Designing a minibinder against a Streptomyces helicase associated domain protein

This site asks a binder to cover mixed chemistry: helices bearing both greasy and charged side chains, and a proline-rich loop whose backbone offers hydrogen-bonding groups. The target is a helicase associated domain protein from Streptomyces, possibly just one domain of it, and the binder has 87 residues. All structures and binding outcomes here are computed, not measured.

Target sequence: QAPPQPAGRAARQKRQLDHGLAAVEAFRAREGHLDIRQRDTVTLDGEEFKVGQWLNNLRKRWDTLPEDHLQAVTAAGLTPLAQPAHPTSP

Starting binder: MSDEERLEELLRGMGEPGYDFEYAMTAALDILFEMARKKLLSPEAEKRYISLYVRYYRRAKKAGGEEESERLGREFRRELREILRAQ

Co-folded model of the target and the binder:
């Protein structure tokens, strides 16, 4: 069988992103906010999903997200920082 | 202080020397999300500020010095104020 095509990998990565975003929405629906901490979990499709770890890993790669992924995570209400830092001047 | 006042305080600082535009832009987005969750922003305004953030995030990361970052901050502020005014 032929090796996987690059488009197939991109589709899998987008489905994986969408799955994590569904967990984020489940968290928001349960808690009424999106202050997701590293240890937080949510039930998704009857199973535990470690949404806190997922979000932490997403934030580590935030700067390299494809533009459509960046649009999707931003539209879901996520930001690259776990807590907004003060907009500091030196 | 209200969300609108918090947001205006951040925007006032954008473009100033030494101001961390990337942080300020992200902090502003957090406030905008809170306002949208409270139904203080139209769905159209929400789509527009999300698109604005996405367009400027990469440019903020690529800014080649403080002068470029300050210019981007003033541009972002101007566009965001227009989105909010027009809703």
């Amino acid at each position: 069988q032929a090796p996987p095509q690059p488009a197939g990998r991109a589709a899998r990565q987008k489905r994986q992103l969408d799955h994590g975003l569904a967990a984020v929405e489940a968290f928001r629906a349960r808690e009424g906010h999106l202050d997701i901490r590293q240890r937080d979990t949510v039930t998704l499709d009857g199973e535990e999903f470690k949404v806190g770890q997922w979000l932490n890993n997403l934030r580590k790669r935030w700067d390299t997200l494809p533009e459509d992924h960046l649009q999707a995570v931003t539209a879901a209400g996520l930001t690259p920082l776990a807590q907004p830092a003060h907009p500091t001047s030196p | 202080m209200s969300d609108e006042e918090r947001l205006e305080e951040l925007l006032r600082g954008m473009g100033e020397p030494g101001y961390d535009f990337e942080y300020a832009m992200t902090a502003a987005l957090d406030i905008l999300f809170e306002m949208a969750r409270k139904k203080l922003l139209s769905p159209e305004a929400e789509k527009r500020y999300i698109s604005l953030y996405v367009r400027y995030y990469r440019r903020a990361k690529k800014a080649g010095g403080e002068e470029e970052s300050e210019r981007l901050g003033r541009e972002f502020r101007r566009e965001l104020r227009e989105i909010l005014r027009a809703q």

The first mutant is V54F, in binder helix 3, where valine rests against target Leu70 and Gln71. As far as predicted binding goes, it is severely detrimental. No reliable pose emerges, suggesting too little room for a ring.

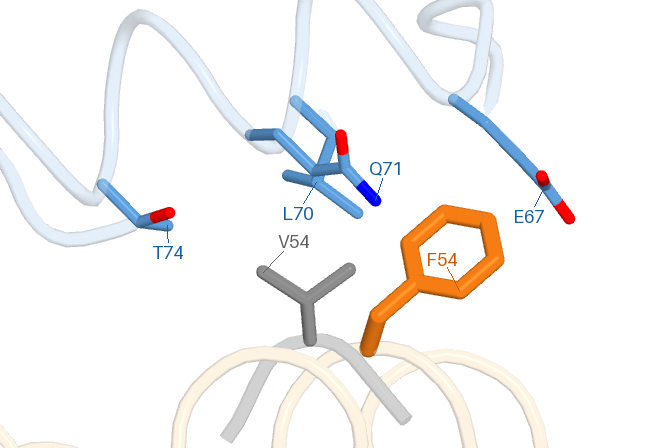
V54F near target Leu70 and Gln71, with the old side chain gray, the new one orange and target residues blue. These views use one predicted model apiece and draw its polar contacts as dashes; the text follows the consensus of the predictions, so the two can differ.

D30F replaces a helix 2 aspartate touching target Pro84. With it, the binder is expected to bind about as before. The ring adds contact with target Gln83, to no evident profit.

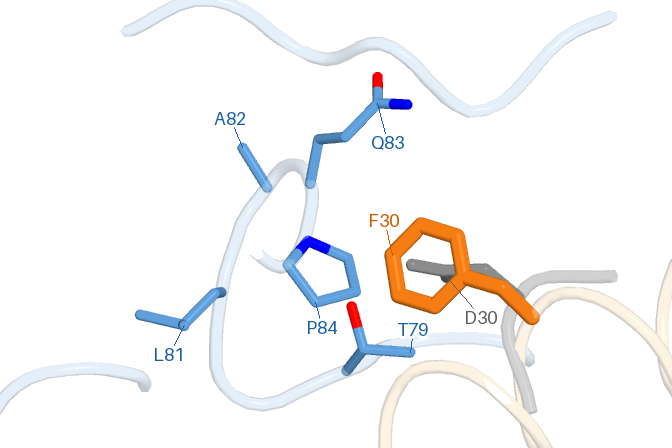
D30F beside target Gln83 and Pro84.

G18W changes a loop glycine that grazes target Ser89. This binder is predicted to engage less tightly than the running best. Tryptophan only brushes target Thr88 and Ser89, while binder Tyr23 loses target Leu81, apparently a poor trade.

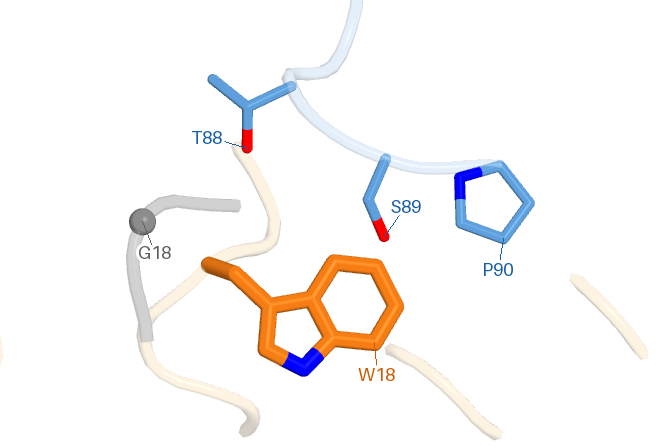
G18W near target Thr88 and Ser89.

Y53F/V54L/K61R alters helix 3 residues that meet target Thr74, Leu70 with Gln71, and Asp63, respectively. In silico, it should lower affinity. Those contacts persist, including the salt bridge to Asp63, but leucine reaches Thr74 as binder Ile50 loses it. Crowding is possible, though no single change can be blamed.

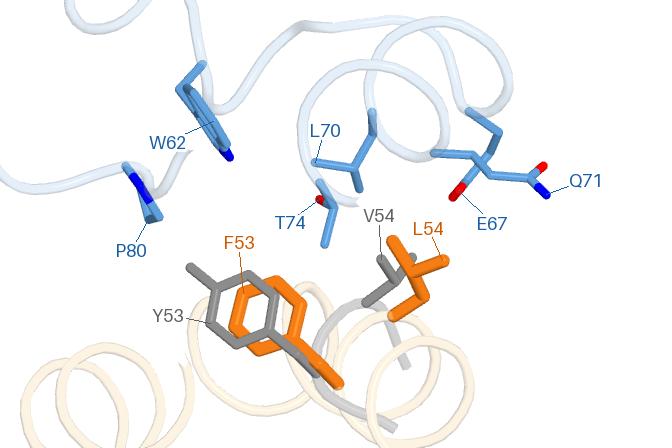
V54L and Y53F near target Leu70, Gln71 and Thr74.

G18M/R58W replaces the same glycine and a helix 3 arginine hydrogen-bonded to the backbone of target Leu65. The prediction classes it as affinity-reducing. Methionine finds no lasting partner, and tryptophan lies against target Asp63 and Thr64, perhaps a poor substitute for the hydrogen bond.

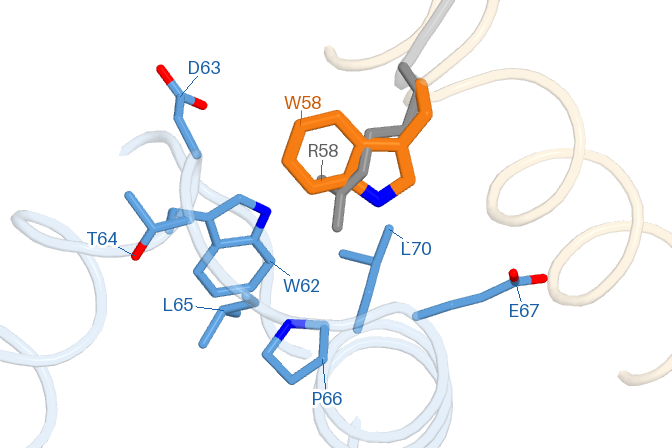
R58W near target Asp63, Thr64 and Leu65.

T26S trims a helix 2 threonine touching target Thr79, Pro80 and Leu81. Relative to the running best, it strengthens the modelled interaction and is carried forward. Serine keeps Pro80 and Leu81, binder Leu29 gains target Thr74, and binder Tyr53 hydrogen-bonds to target Trp62. Losing the methyl may let the helices settle better.

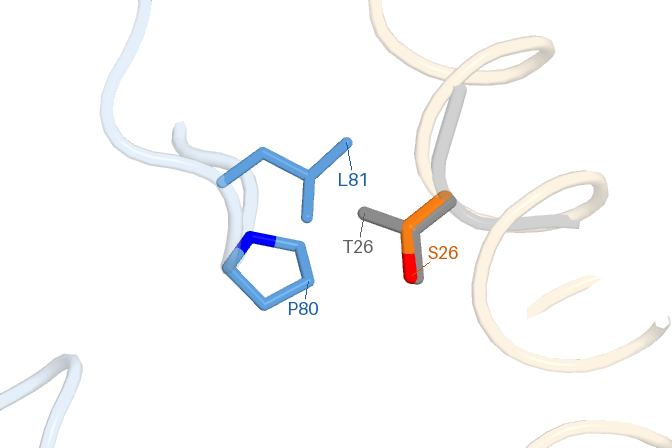
T26S beside target Pro80 and Leu81, with the old binder laid onto the new pose.

E22F/D30R changes a helix 2 glutamate with no stable partner and the aspartate, now hydrogen-bonded to target Thr79. For predicted binding, it is detrimental. The pose moves: phenylalanine covers target Pro80 and Leu81, while arginine bonds to Thr79 and the Leu81 backbone but nears positively charged target Arg59. Binder Ser26 and Leu29 lose their hold on that loop, which may outweigh the gains.

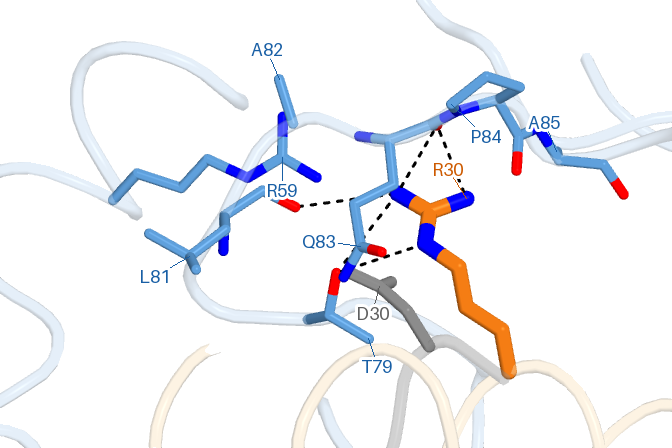
D30R among target Arg59, Thr79, Leu81 and Gln83.

D30R/S51R/Y53F replaces that aspartate, a helix 3 serine skimming target Gln71, and the tyrosine bonded to target Trp62. Once it is adopted, the binder is expected to bind more tightly, making this the running best. Arg30 touches target Gln83 despite nearby Arg59, while Arg51 and Phe53 make little or no contact. In a shifted pose, binder Phe33 trades target Thr74 and Thr79 for Arg28 and Leu34. That reseating may matter more than the new side chains' own contacts.

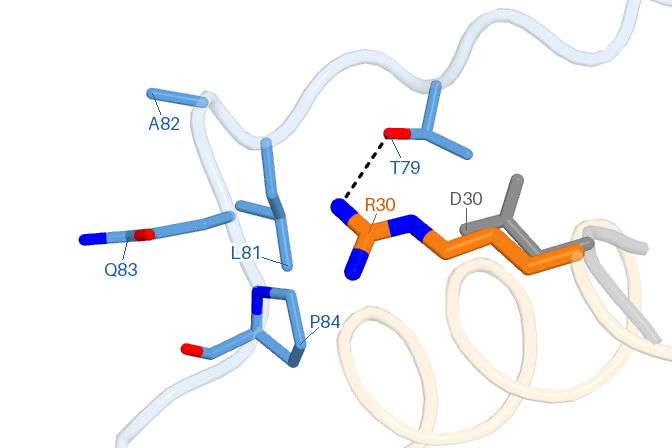
D30R near target Thr79 and Gln83, with the old binder laid onto the new pose.

F33L/R51S/V54F changes the helix 2 ring lying against target Arg28, Leu34, Ala76 and Gly77, the unpartnered arginine, and the valine at target Leu70 and Gln71. This binder is predicted to engage far less tightly. No dependable pose forms; V54F had that effect alone and could be enough here.

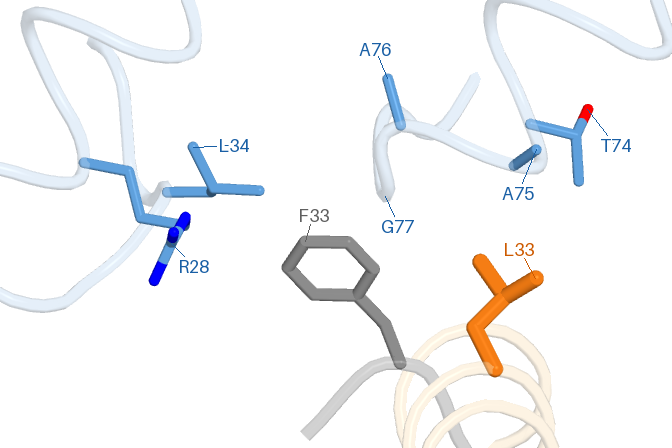
F33L near target Arg28, Leu34, Ala76 and Gly77.

E22F/F33N replaces the glutamate, now grazing target Leu81, and the same ring. In silico, it should lower affinity sharply. Phe22 meets Leu81, but asparagine offers only a hydrogen bond to the target Gly77 backbone, and binder Ser26 loses target Thr79. Uncovering the largely nonpolar patch is probably costly.

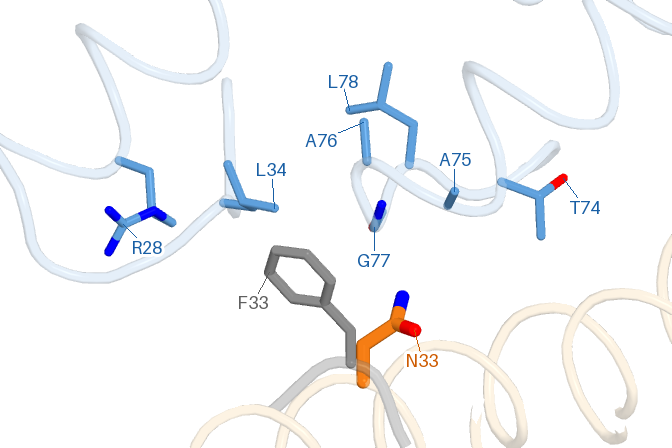
F33N near target Arg28, Leu34 and Gly77.

L29V/R30L/R37K alters helix 2. The leucine touches target Thr74, Gly77 and Thr79, Arg30 touches target Gln83, and Arg37 pairs with target Glu25 beside Arg28. The mutant is computed to be roughly affinity-neutral and is not kept. Valine retains only Thr74 and lysine lacks the salt bridge, but Leu30 picks up Thr79 and binder Phe33 gains target Ala75, so the effects may cancel.

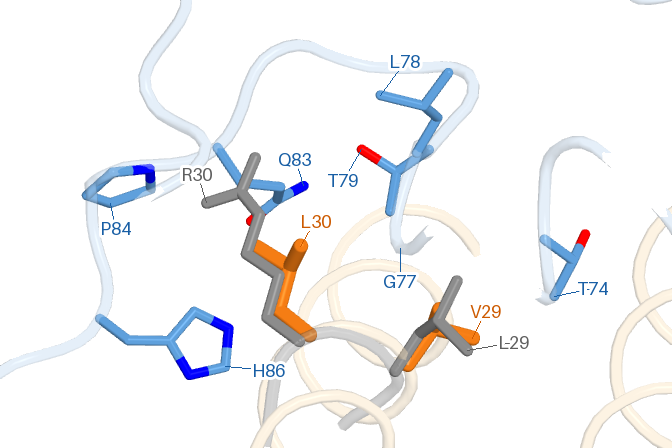
R30L and L29V near target Thr74, Thr79 and Gln83.

S26N/L29Q replaces the serine touching target Thr79 and that same leucine. It makes the predicted interaction stronger and becomes the running best. Asparagine hydrogen-bonds to Thr79 and touches target Leu81, glutamine bonds to the target Leu78 backbone, and binder Tyr57 gains a bond to target Thr74. The amides seem to suit the loop's exposed polar groups, though their contributions cannot be separated.

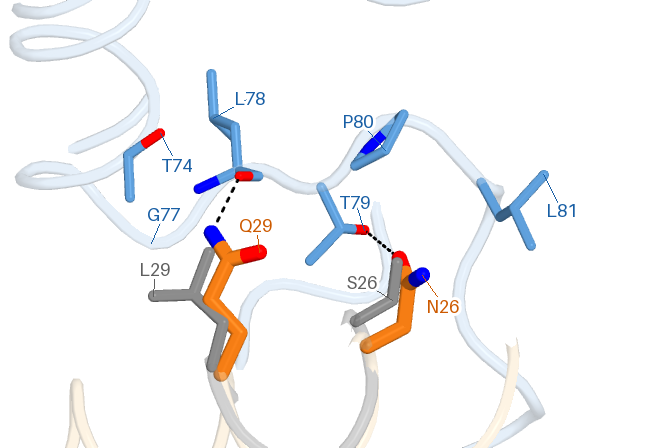
L29Q and S26N along target Leu78, Thr79 and Leu81.

E22V changes the glutamate, which now lies against target Leu81. For modelled binding, it is strongly detrimental. Valine scarcely reaches Leu81, and binder Gln29 and Tyr57 swap their bonds to target Leu78 and Thr74 for other partners. The longer side chain may steady this arrangement, though the contacts hardly explain so large a loss.

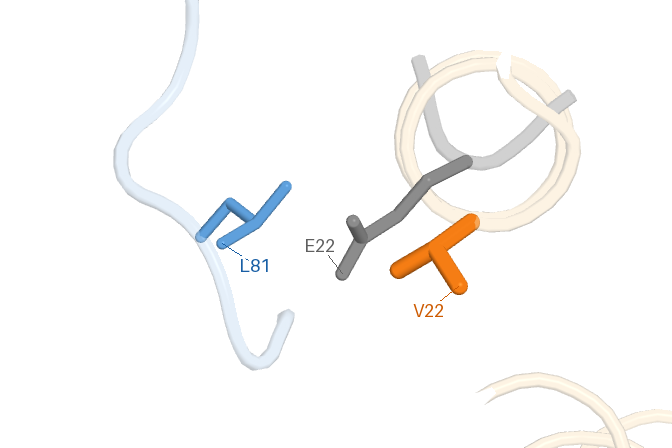
E22V beside target Leu81.

F33L/I50V shrinks the ring spanning target Arg28, Leu34 and Ala75 to Gly77, and a helix 3 isoleucine touching target Gln71, Thr74 and Ala75. With both changes, the binder is expected to bind much more loosely. Valine keeps its partners, whereas leucine retains only Ala76, and binder Glu22 and Asn26 lose target Leu81. The missing ring is the likelier cause.

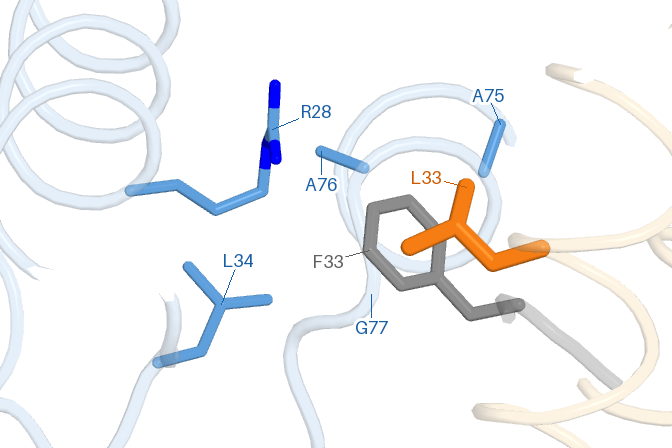
F33L near target Leu34, Ala75 and Ala76.

N26V/Y57E removes the asparagine bonded to target Thr79 and a helix 3 tyrosine that contacts target Trp62, Leu70 and Pro80 while bonding to Thr74. This binder is predicted to engage far less tightly than the running best. No credible pose results, plausibly because valine cannot hydrogen-bond through its side chain and glutamate brings charge into greasy surroundings.

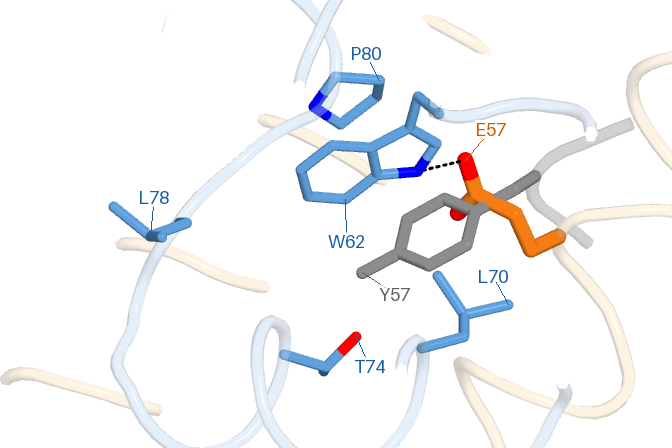
Y57E near target Trp62, Leu70, Thr74 and Pro80.

N26Q/Y57R/R58W changes those same residues and the arginine, now bonded to the target Asp63 backbone. In silico, affinity should fall steeply. Glutamine bonds to the target Leu81 backbone instead of Thr79, Arg57 keeps only target Leu70, and tryptophan just brushes Asp63. Any of these could contribute.

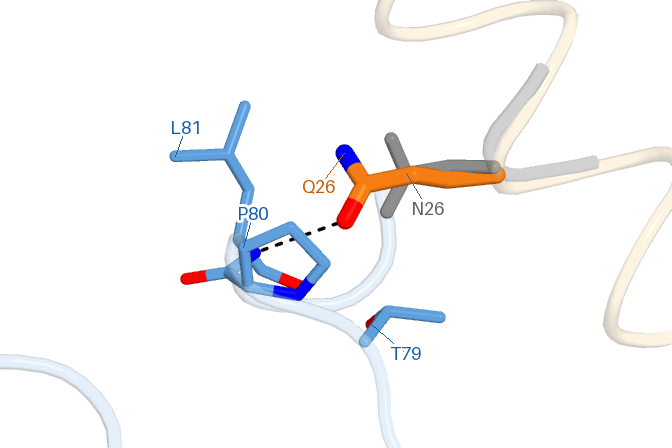
N26Q along target Thr79, Pro80 and Leu81.

N26T/Q29A replaces the amides bonded to target Thr79 and the Leu78 backbone. The prediction classes it as strongly affinity-reducing. Threonine touches Thr79 without a hydrogen bond, alanine makes no lasting contact, and binder Tyr57 loses target Leu70 and Thr74. The amide pair probably helps seat both helices.

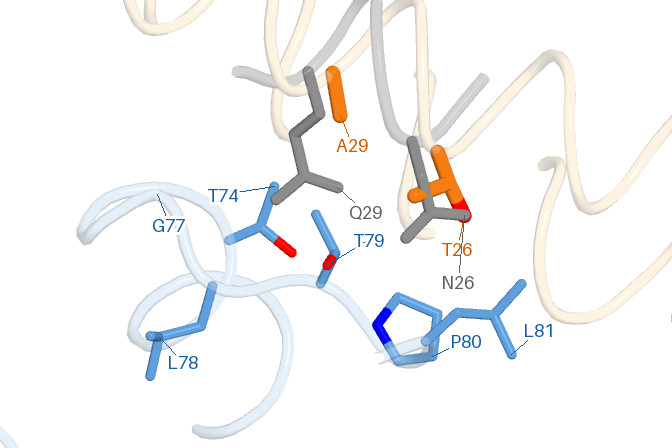
N26T and Q29A near target Leu78, Thr79 and Leu81.

Y57T changes only the tyrosine set among target Trp62, Leu70, Thr74 and Pro80. It makes the predicted interaction much weaker. Threonine bonds to Trp62 and touches Leu70 but misses Pro80 and Thr74, and binder Gln29 loses target Leu78. The ring's reach appears necessary to bridge helix and loop.

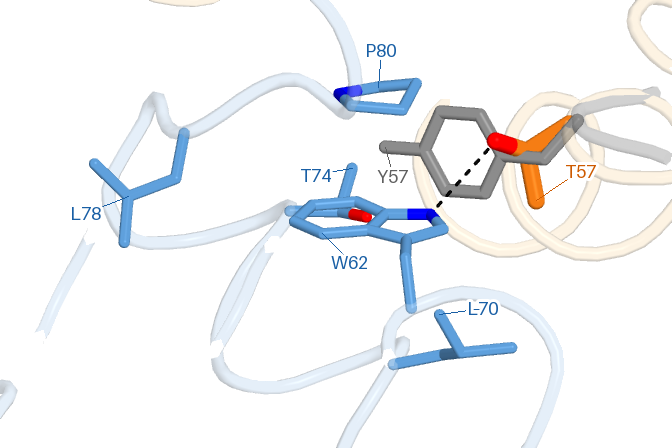
Y57T among target Trp62, Leu70, Thr74 and Pro80.

The best design overall is the S26N/L29Q mutant, carrying T26N/L29Q/D30R/S51R/Y53F relative to the start. Its interface is modelled with confidence, and it is predicted to bind far better than the starting binder.

Final binder: MSDEERLEELLRGMGEPGYDFEYAMNAAQRILFEMARKKLLSPEAEKRYIRLFVRYYRRAKKAGGEEESERLGREFRRELREILRAQ

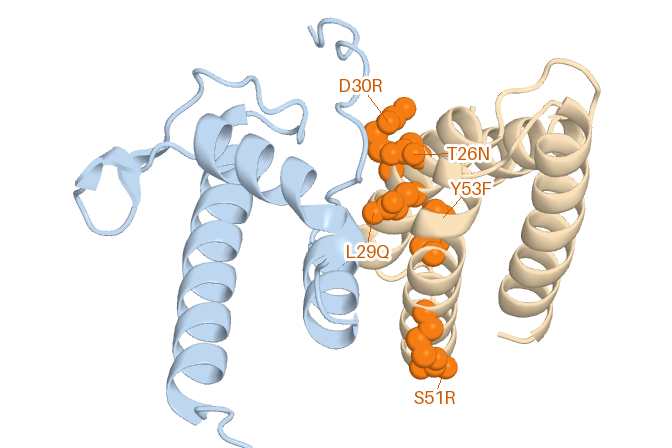
The final complex, with the target pale blue, the binder pale orange and side chains that differ from the start as orange spheres.

The predictions favor two aromatic anchors on the binder: Phe33 over target Arg28, Leu34 and Ala75 to Gly77, and Tyr57 among target Trp62, Leu70 and Pro80, its hydroxyl reaching Thr74. They favor amides at binder positions 26 and 29, bonding to target Thr79 and the Leu78 backbone, with Glu22 alongside target Leu81. Compact Val54 and nonpolar Ile50 suit the target helix from Leu70 to Ala75, while Arg58 and Lys61 hold target Asp63. Binder position 30 appears tolerant, and the salt bridge from Arg37 to target Glu25 may be dispensable. The predictions disfavor bulk at binder positions 18 and 54, valine at 22, tryptophan at 58, and giving up either anchor ring or the amide pair, although several of these lessons rest on combined changes.